# Side-chain edits at a minibinder's interface with mosquito aralkylamine N-acetyltransferase

Target, aralkylamine N-acetyltransferase from Culicinae: MEAASSNGIHFRQAISTDRKALREALAKFFYPEEPLTVGYYQGSDVTDDDMEFSLSLIEEGFVWLGVEEKSGRIVALSGGTFSEPDEAQQLIDFAGRTESKKFADILRLLGSLALEVDVFNRFGVSKVYHLHYLAVDPQLRGRSLGRILMEKQFEYARECGAKVLCADVTGFYSAKLFESLGLQCVKSIDYKKYFDEDGQQMFLAEEPHECIRAMVKILE

Starting minibinder, 67 residues: SILFGMSPDKLDFYLKRLRRLFKRAKERGDKDMIQKVLSFLEEAYDNTEGNEEARRMILSLIEELLQ

Folding the sequences together gives this model.
């Protein structure tokens, strides 16, 4: 994937030696603002297994980085990979194998949403490009870095022959951004209606974050 | 890498996802991604000495992908 530059920010694909820096960037820019992580009823900290899953996309997917030229610091990041028709069931099964209850509960929510969407039958496809995360350093917001990263993700998905791109969008502001990029919400799960086995709400997201949205873009 | 020291059940999950990635790379002729996946698996095999089940699972995938 070819590098690009914008106002002192260099864009490139992540490689294995970026793992430590990517962990730090996810911990700083992504997880502290991500509504499932922050709003989980038994604690707001990202779990190690959740972070492991996100970092695995360096090897198991496609991660695009925005790097500040002067400092070498990661200031923007986006990651995704392909999914196939058994994805929802694989996530639910994997939830039973993770170390933390929190990540297991998050995986079960994501799997439940995927089952409701049934993106493969809904759009008649056997593969989908699934975006897993997008984050930008708050101090650099307003420079279109998120749009640039998303365009790289769209380009990659098209080059790989995907006709459908999807994302599980957990927050209000990210949903507005994805709508402006041509994604459309096809299903949602209200946080106030998602309970554990004791009837307690599992995700106590702050306003204006009301639901997780399965959002989809048809790639030409 | 995250694969080092991983339980067999977790390892299986990640190996299935690597198989998926390799399959897509082969379909589109993406030689760089093909080599990335194979190099990662080889490194993972070399670094799981002492974990025979993990080494067996990784080697089995490498052999499958090279066919």

The site is rich in glutamate, with target E52, E59, E60, E84, E87 and E99 lying among the aromatic rings of target F53, F82 and F94. The starting binder meets it mainly through helix 1. Binder K10, R17, R20 and R24 form salt bridges with target glutamates, while binder F13 and Y14 rest against target F53 and F94. Helix 2 adds contacts at target I58 and E59.

All structures and binding effects described here are computed, and none is measured. Each trial makes one edit to the binder and is compared with the parent sequence, meaning the best design up to that point.

## The N-terminal loop and helices 1 and 2

Trial 1 makes the edit I2F in the binder's N-terminal loop, where the isoleucine only grazes target R19 and E52. Predicted binding of the target improves greatly after this edit. The phenylalanine lies against target R19, S56 and E59, although binder Y14 gives up its contact with target E60. The broad, flat ring probably covers surface that the smaller isoleucine cannot reach. I2F is carried forward into the parent sequence.

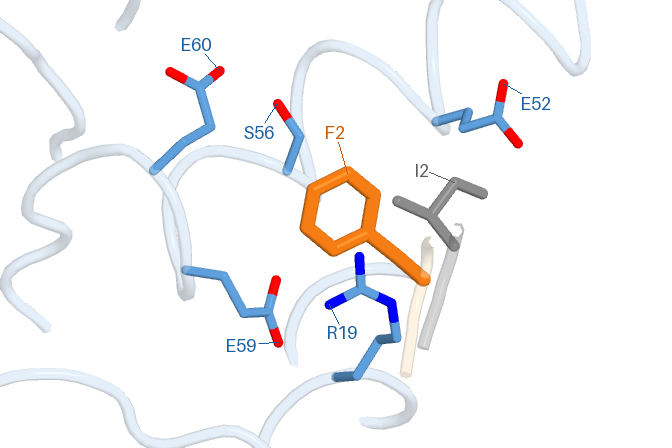
I2F beside target R19, E52, S56, E59 and E60, with the old side chain in gray, the new one in orange and target residues in blue. Each close-up shows one of several predicted models, with close polar atoms joined by dashes; a bond that most other predictions lack is treated as absent in the text.

Trial 2 tests F13Y, adding a hydroxyl to a helix 1 ring that sits against target F53, Q90 and F94. The predicted direction for binding is downward. The tyrosine keeps the same neighbors. Elsewhere, binder R20 gains salt bridges with target E84 and D86, and binder L21 loses touch with target F62. These contacts do not clearly explain the result, though partly burying a polar hydroxyl without a hydrogen-bond partner could be costly.

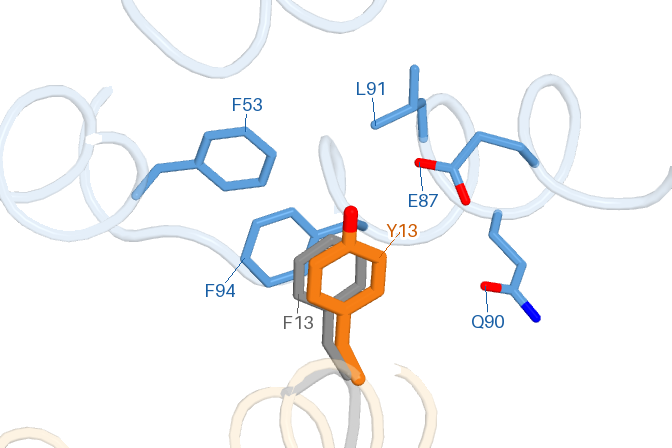
F13Y among target F53, E87, Q90, L91 and F94.

Trial 3 introduces M33G in helix 2, where the methionine leans on target F62. The M33G variant is predicted to lose much of its affinity. It has no reliably modelled position on the target, so its contacts cannot be read. Glycine removes the nonpolar side chain and is also a poor helix former, and either effect could account for the loss.

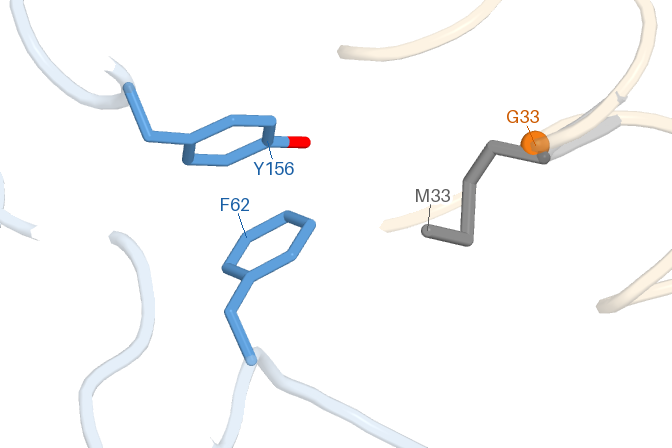
M33G overlaid on the parent's pose, with target F62 and Y156.

Trial 4 returns to the loop with F2N, replacing the ring that covers target R19, S56 and E59 with a small amide. The computed result is a large setback. The asparagine touches target R19 and hydrogen-bonds to target E52, but it does not reach target S56 or E59, and binder K10 loses its salt bridge with target E52. Together with trial 1, this suggests that broad packing is worth more here than an exposed hydrogen bond, which must compete with water.

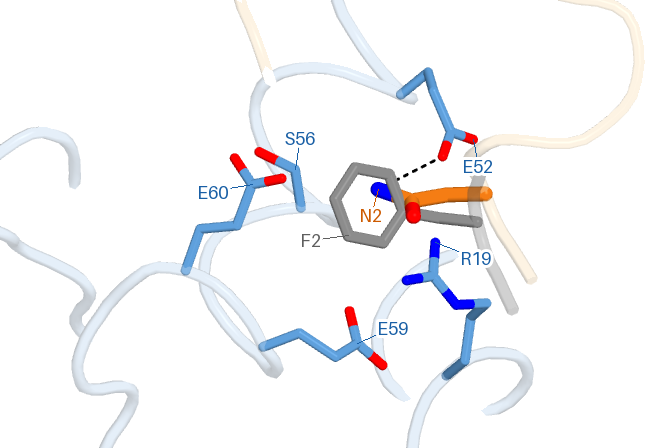
F2N with target R19, E52, S56, E59 and E60.

## Helix 1 beside target F53, F94 and R97

Trial 5 makes the edit D12V at an aspartate that forms a salt bridge with target R97. Modelled binding deteriorates sharply after the change, and no dependable bound arrangement emerges. Valine cannot pair with the arginine's charge, which is a likely cause. Its branching close to the backbone also tends to weaken helices.

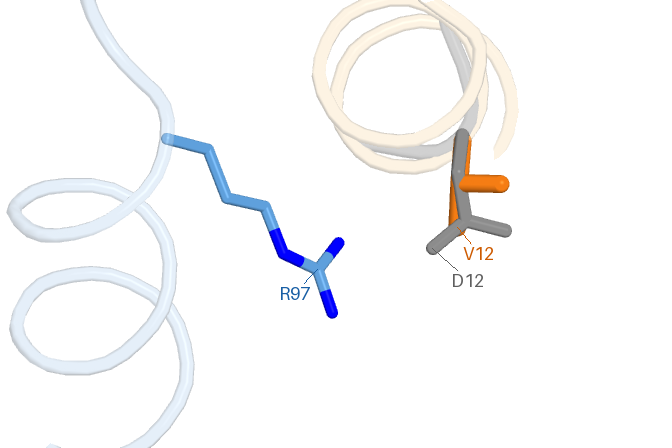
D12V superimposed on the parent's pose, next to target R97.

Trial 6 tests F13L, putting an aliphatic side chain in place of the ring that meets target F53, Q90 and F94. Predicted binding moves steeply downward, and the variant cannot be placed on the target with confidence. Leucine is hydrophobic and suits a helix, so those properties alone appear insufficient. Since tyrosine also falls short, the position seems to need an aromatic face without a polar tip.

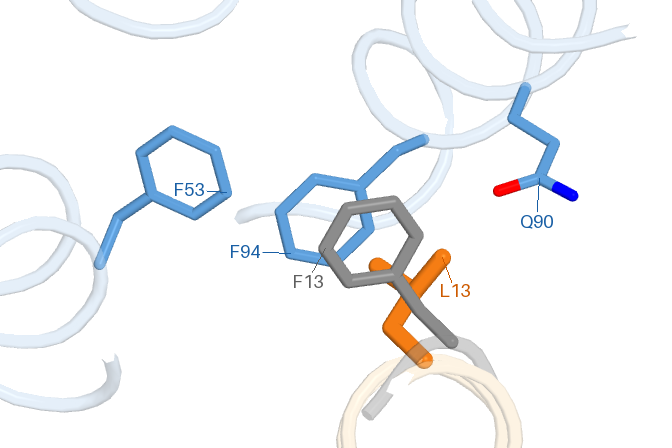
F13L laid onto the parent's pose, with target F53, Q90 and F94.

Trial 7 applies Y14N to the neighboring tyrosine, which contacts target F53, S56 and F94. The Y14N variant is expected to have far less affinity than the parent sequence. How it would sit on the target is uncertain. Asparagine is polar, like the tyrosine's hydroxyl, but is much shorter and has no ring. The likely cost is the packing that binder F13 and Y14 jointly provide over the target's phenylalanines.

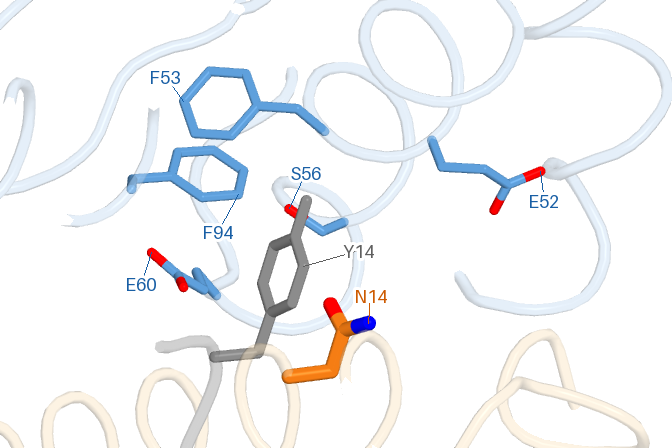
Y14N near target E52, F53, S56, E60 and F94.

Trial 8 tries D12Y, offering target R97 an aromatic ring in place of its salt-bridge partner. In the predictions this is a major setback, with no well-defined complex. Rings can stack against arginine, but nothing here indicates that this one does. Valine and tyrosine differ widely in shape and both fare badly, which points to the missing negative charge as the common cause.

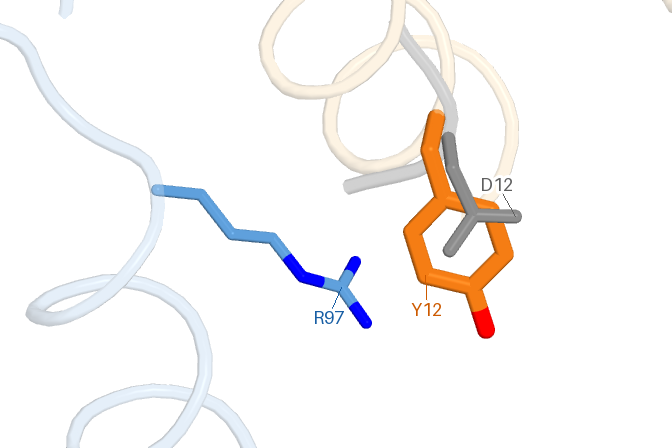
D12Y overlaid on the parent's pose, beside target R97.

## Contacts around target I58 to F62

Trial 9 makes the edit L21H in helix 1, where the leucine rests on target E60 and F62. Binding of the target is predicted to improve. The histidine keeps those contacts and also reaches target G61, forming a hydrogen bond to its backbone. Elsewhere, binder Y14 gains a hydrogen bond to the backbone of target F53, and binder R20 trades its salt bridge with target E87 for bridges with target E84 and D86. A compact polar ring plausibly suits a spot that mixes aromatic surface with accessible backbone. L21H joins I2F in the parent sequence.

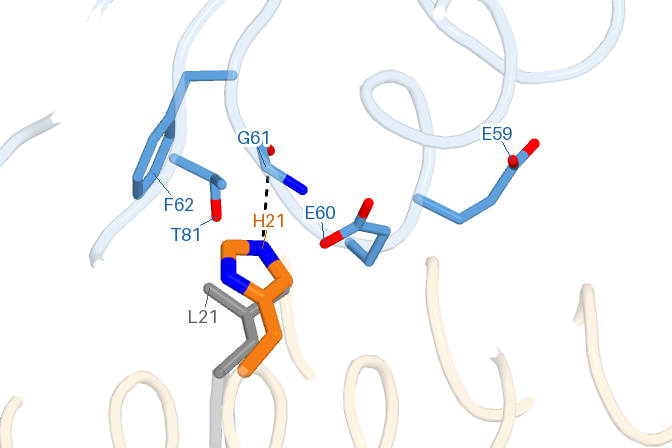
L21H with target E59, E60, G61, F62 and T81.

Trial 10 introduces F40H in helix 2, at a phenylalanine that lies against target E59. The computed direction for binding is strongly downward. The histidine still touches target E59, but binder K10 loses its hold on target E99, and binder R20 its salt bridge with target E84. The local contact does not explain a drop of this size. A smaller, more polar ring may pack less well and shift the way the binder sits.

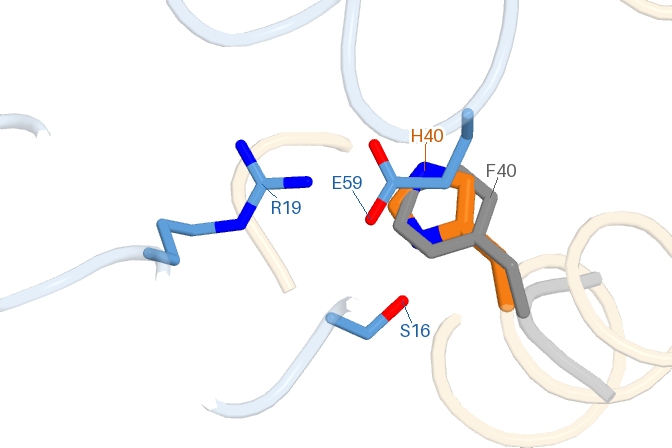
F40H near target S16, R19 and E59.

Trial 11 tests K36V, one turn away on helix 2, where the lysine hydrogen-bonds to the backbone of target A14 and I58. The K36V variant loses a great deal of predicted affinity, and its placement on the target is unresolved. Valine has neither the reach nor the amino group to donate hydrogen bonds to those backbone carbonyls. Its lower helix propensity may add to the penalty.

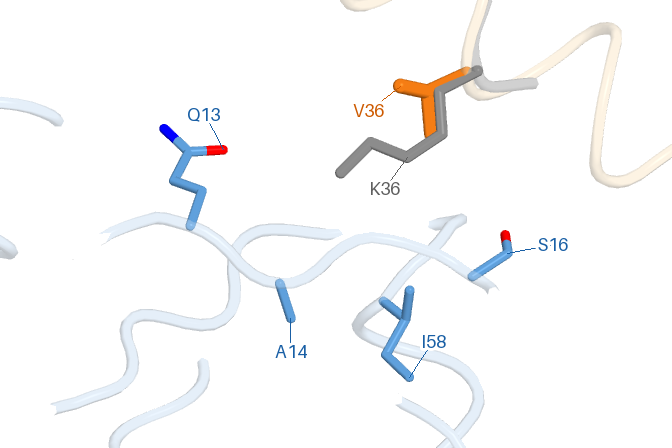
K36V superimposed on the parent's pose, with target Q13, A14, S16 and I58.

## The C-terminal half of helix 1

Trial 12 makes the edit R24F, at an arginine that lies against target F82 and forms a salt bridge with target E84. The modelled result is an improvement. The phenylalanine gives up the salt bridge and packs against target F82, E84 and K127. Binder R20 now pairs with target E60 and releases its bridges to target E84 and D86, while binder F2 and M6 pick up contacts with target E59 and E52, respectively. The ring probably fits the nonpolar surface formed by target F82 and the carbon chains of its charged neighbors, without bringing a positive charge near target K127. R24F is carried forward with I2F and L21H.

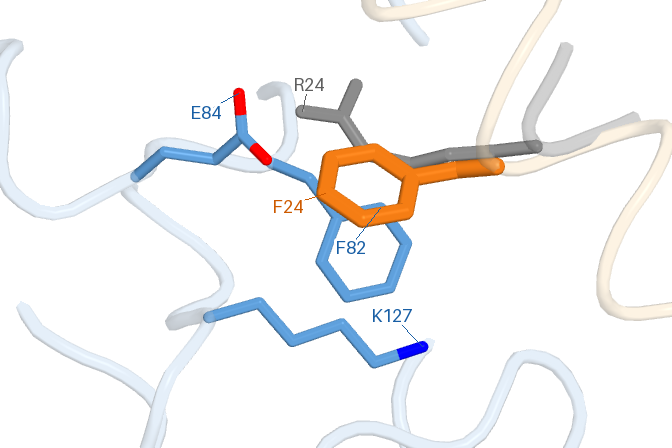
R24F beside target F82, E84 and K127.

Trial 13 applies R20L to an arginine that forms salt bridges with target E60 and E87, hydrogen-bonds to the backbone of target F82 and touches target S83 and E84. Predicted binding deteriorates severely, leaving no trustworthy model of the complex. Leucine can supply none of these polar interactions, which probably explains the loss. Unlike the arginine replaced in trial 12, this one appears to be the center of a polar network.

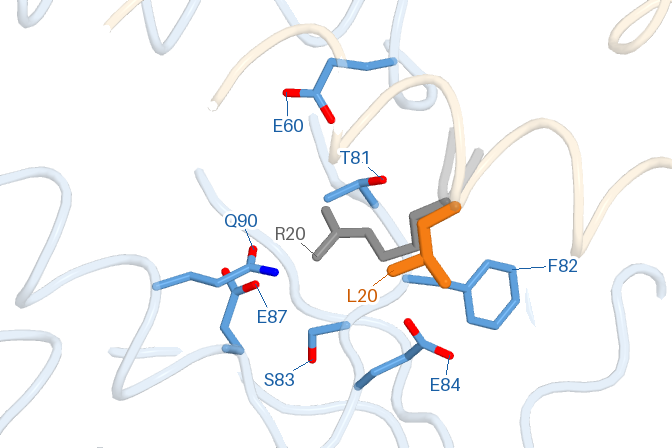
R20L laid onto the parent's pose, among target residues including E60, F82, S83, E84 and E87.

Trial 14 tests H21R. In the current parent sequence, the histidine fits against target E60, G61 and F62, although its hydrogen bond to target G61 is no longer seen. The edit sends expected binding downward. The arginine hydrogen-bonds to the backbone of target I58, E59 and G61 and lies along target E59 and E60, but it leaves target F62. Leucine and histidine both touch that ring, so the new bonds may not repay the lost packing and the cost of ordering a long, flexible side chain.

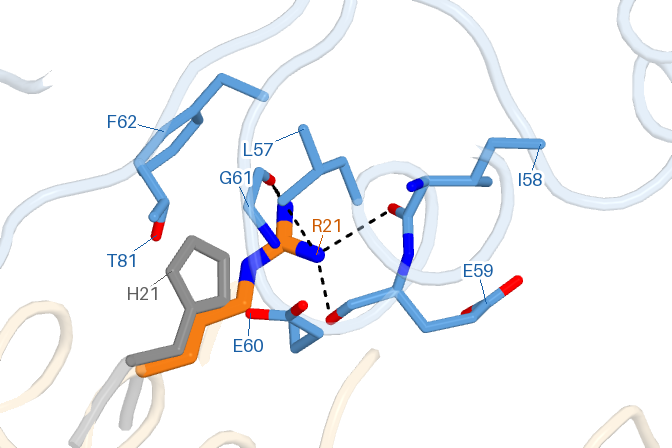
H21R with target L57, I58, E59, E60, G61, F62 and T81.

Trial 15 introduces K23T at a lysine that forms a salt bridge with target E84. The K23T variant is predicted to lose affinity. The threonine makes no consistent contact with the target. It is uncharged and probably too short to reach the glutamate, so the salt bridge goes with nothing to replace it.

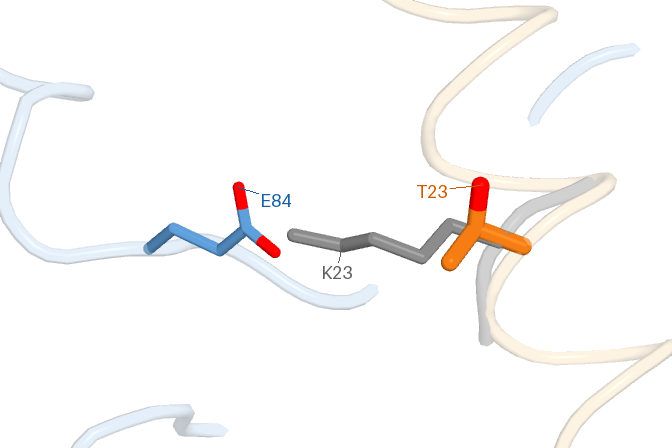
K23T and target E84.

Trial 16 makes the edit R28F near the end of helix 1, where the arginine touches target C160. The prediction for R28F is a setback. The ring contacts target F82 as well as C160, and binder D30 gains a hydrogen bond to target Y156, while binder M6 parts from target E52. The contacts do not settle why the variant fares worse, but they show that added local packing need not improve the whole interface.

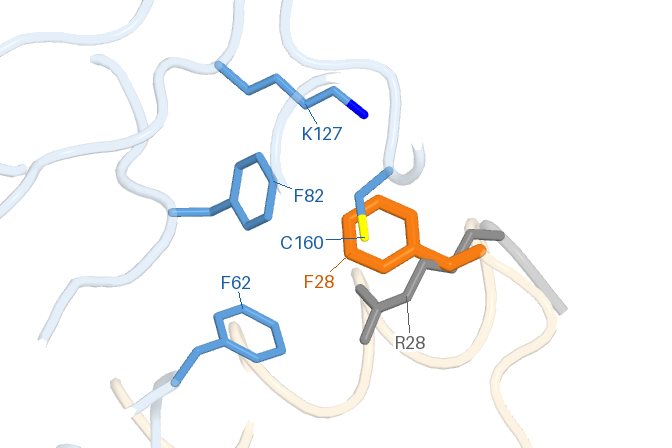
R28F near target F62, F82, K127 and C160.

## The whole interface

The best design overall is the one from trial 12, which carries I2F, L21H and R24F. It is predicted to bind far better than the starting design, and its interface is modelled with confidence.

Final sequence: SFLFGMSPDKLDFYLKRLRRHFKFAKERGDKDMIQKVLSFLEEAYDNTEGNEEARRMILSLIEELLQ

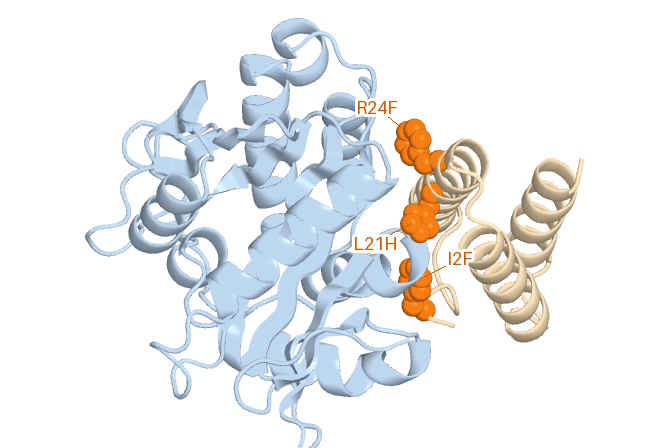
The whole final complex, with the target in pale blue, the binder in pale orange and the side chains that differ from the start as orange spheres.

Against this target, the predictions favor a binder that combines well-placed rings with specific charge pairs. Binder F13 and Y14 cover target F53 and F94, and position 13 does best with phenylalanine among the residues tried. Phenylalanine is also favored at binder position 2, against target R19, S56 and E59, at position 24, against target F82, E84 and K127, and at position 40, against target E59. Around target F62, the preferred binder side chains are a compact histidine at 21 and a nonpolar methionine at 33.

Among the binder's charged residues, the predictions favor keeping D12 opposite target R97, R20 between target E60 and E87, and K23 beside target E84. Binder K36 is also preferred to valine, although its backbone hydrogen bonds do not appear in the final model. Binder K10 and R17 form further salt bridges with target glutamates, but no trial tests them.

The predictions disfavor shrinking the interface rings, making the phenylalanines more polar, putting glycine at binder position 33, and removing the charge at binder position 12, 20, 23 or 36. An extra hydrogen bond or contact is not enough by itself, as F2N, H21R and R28F show. Exchanging arginine for phenylalanine improves predicted binding at position 24 and weakens it at position 28, so each such exchange has to be judged in its own surroundings.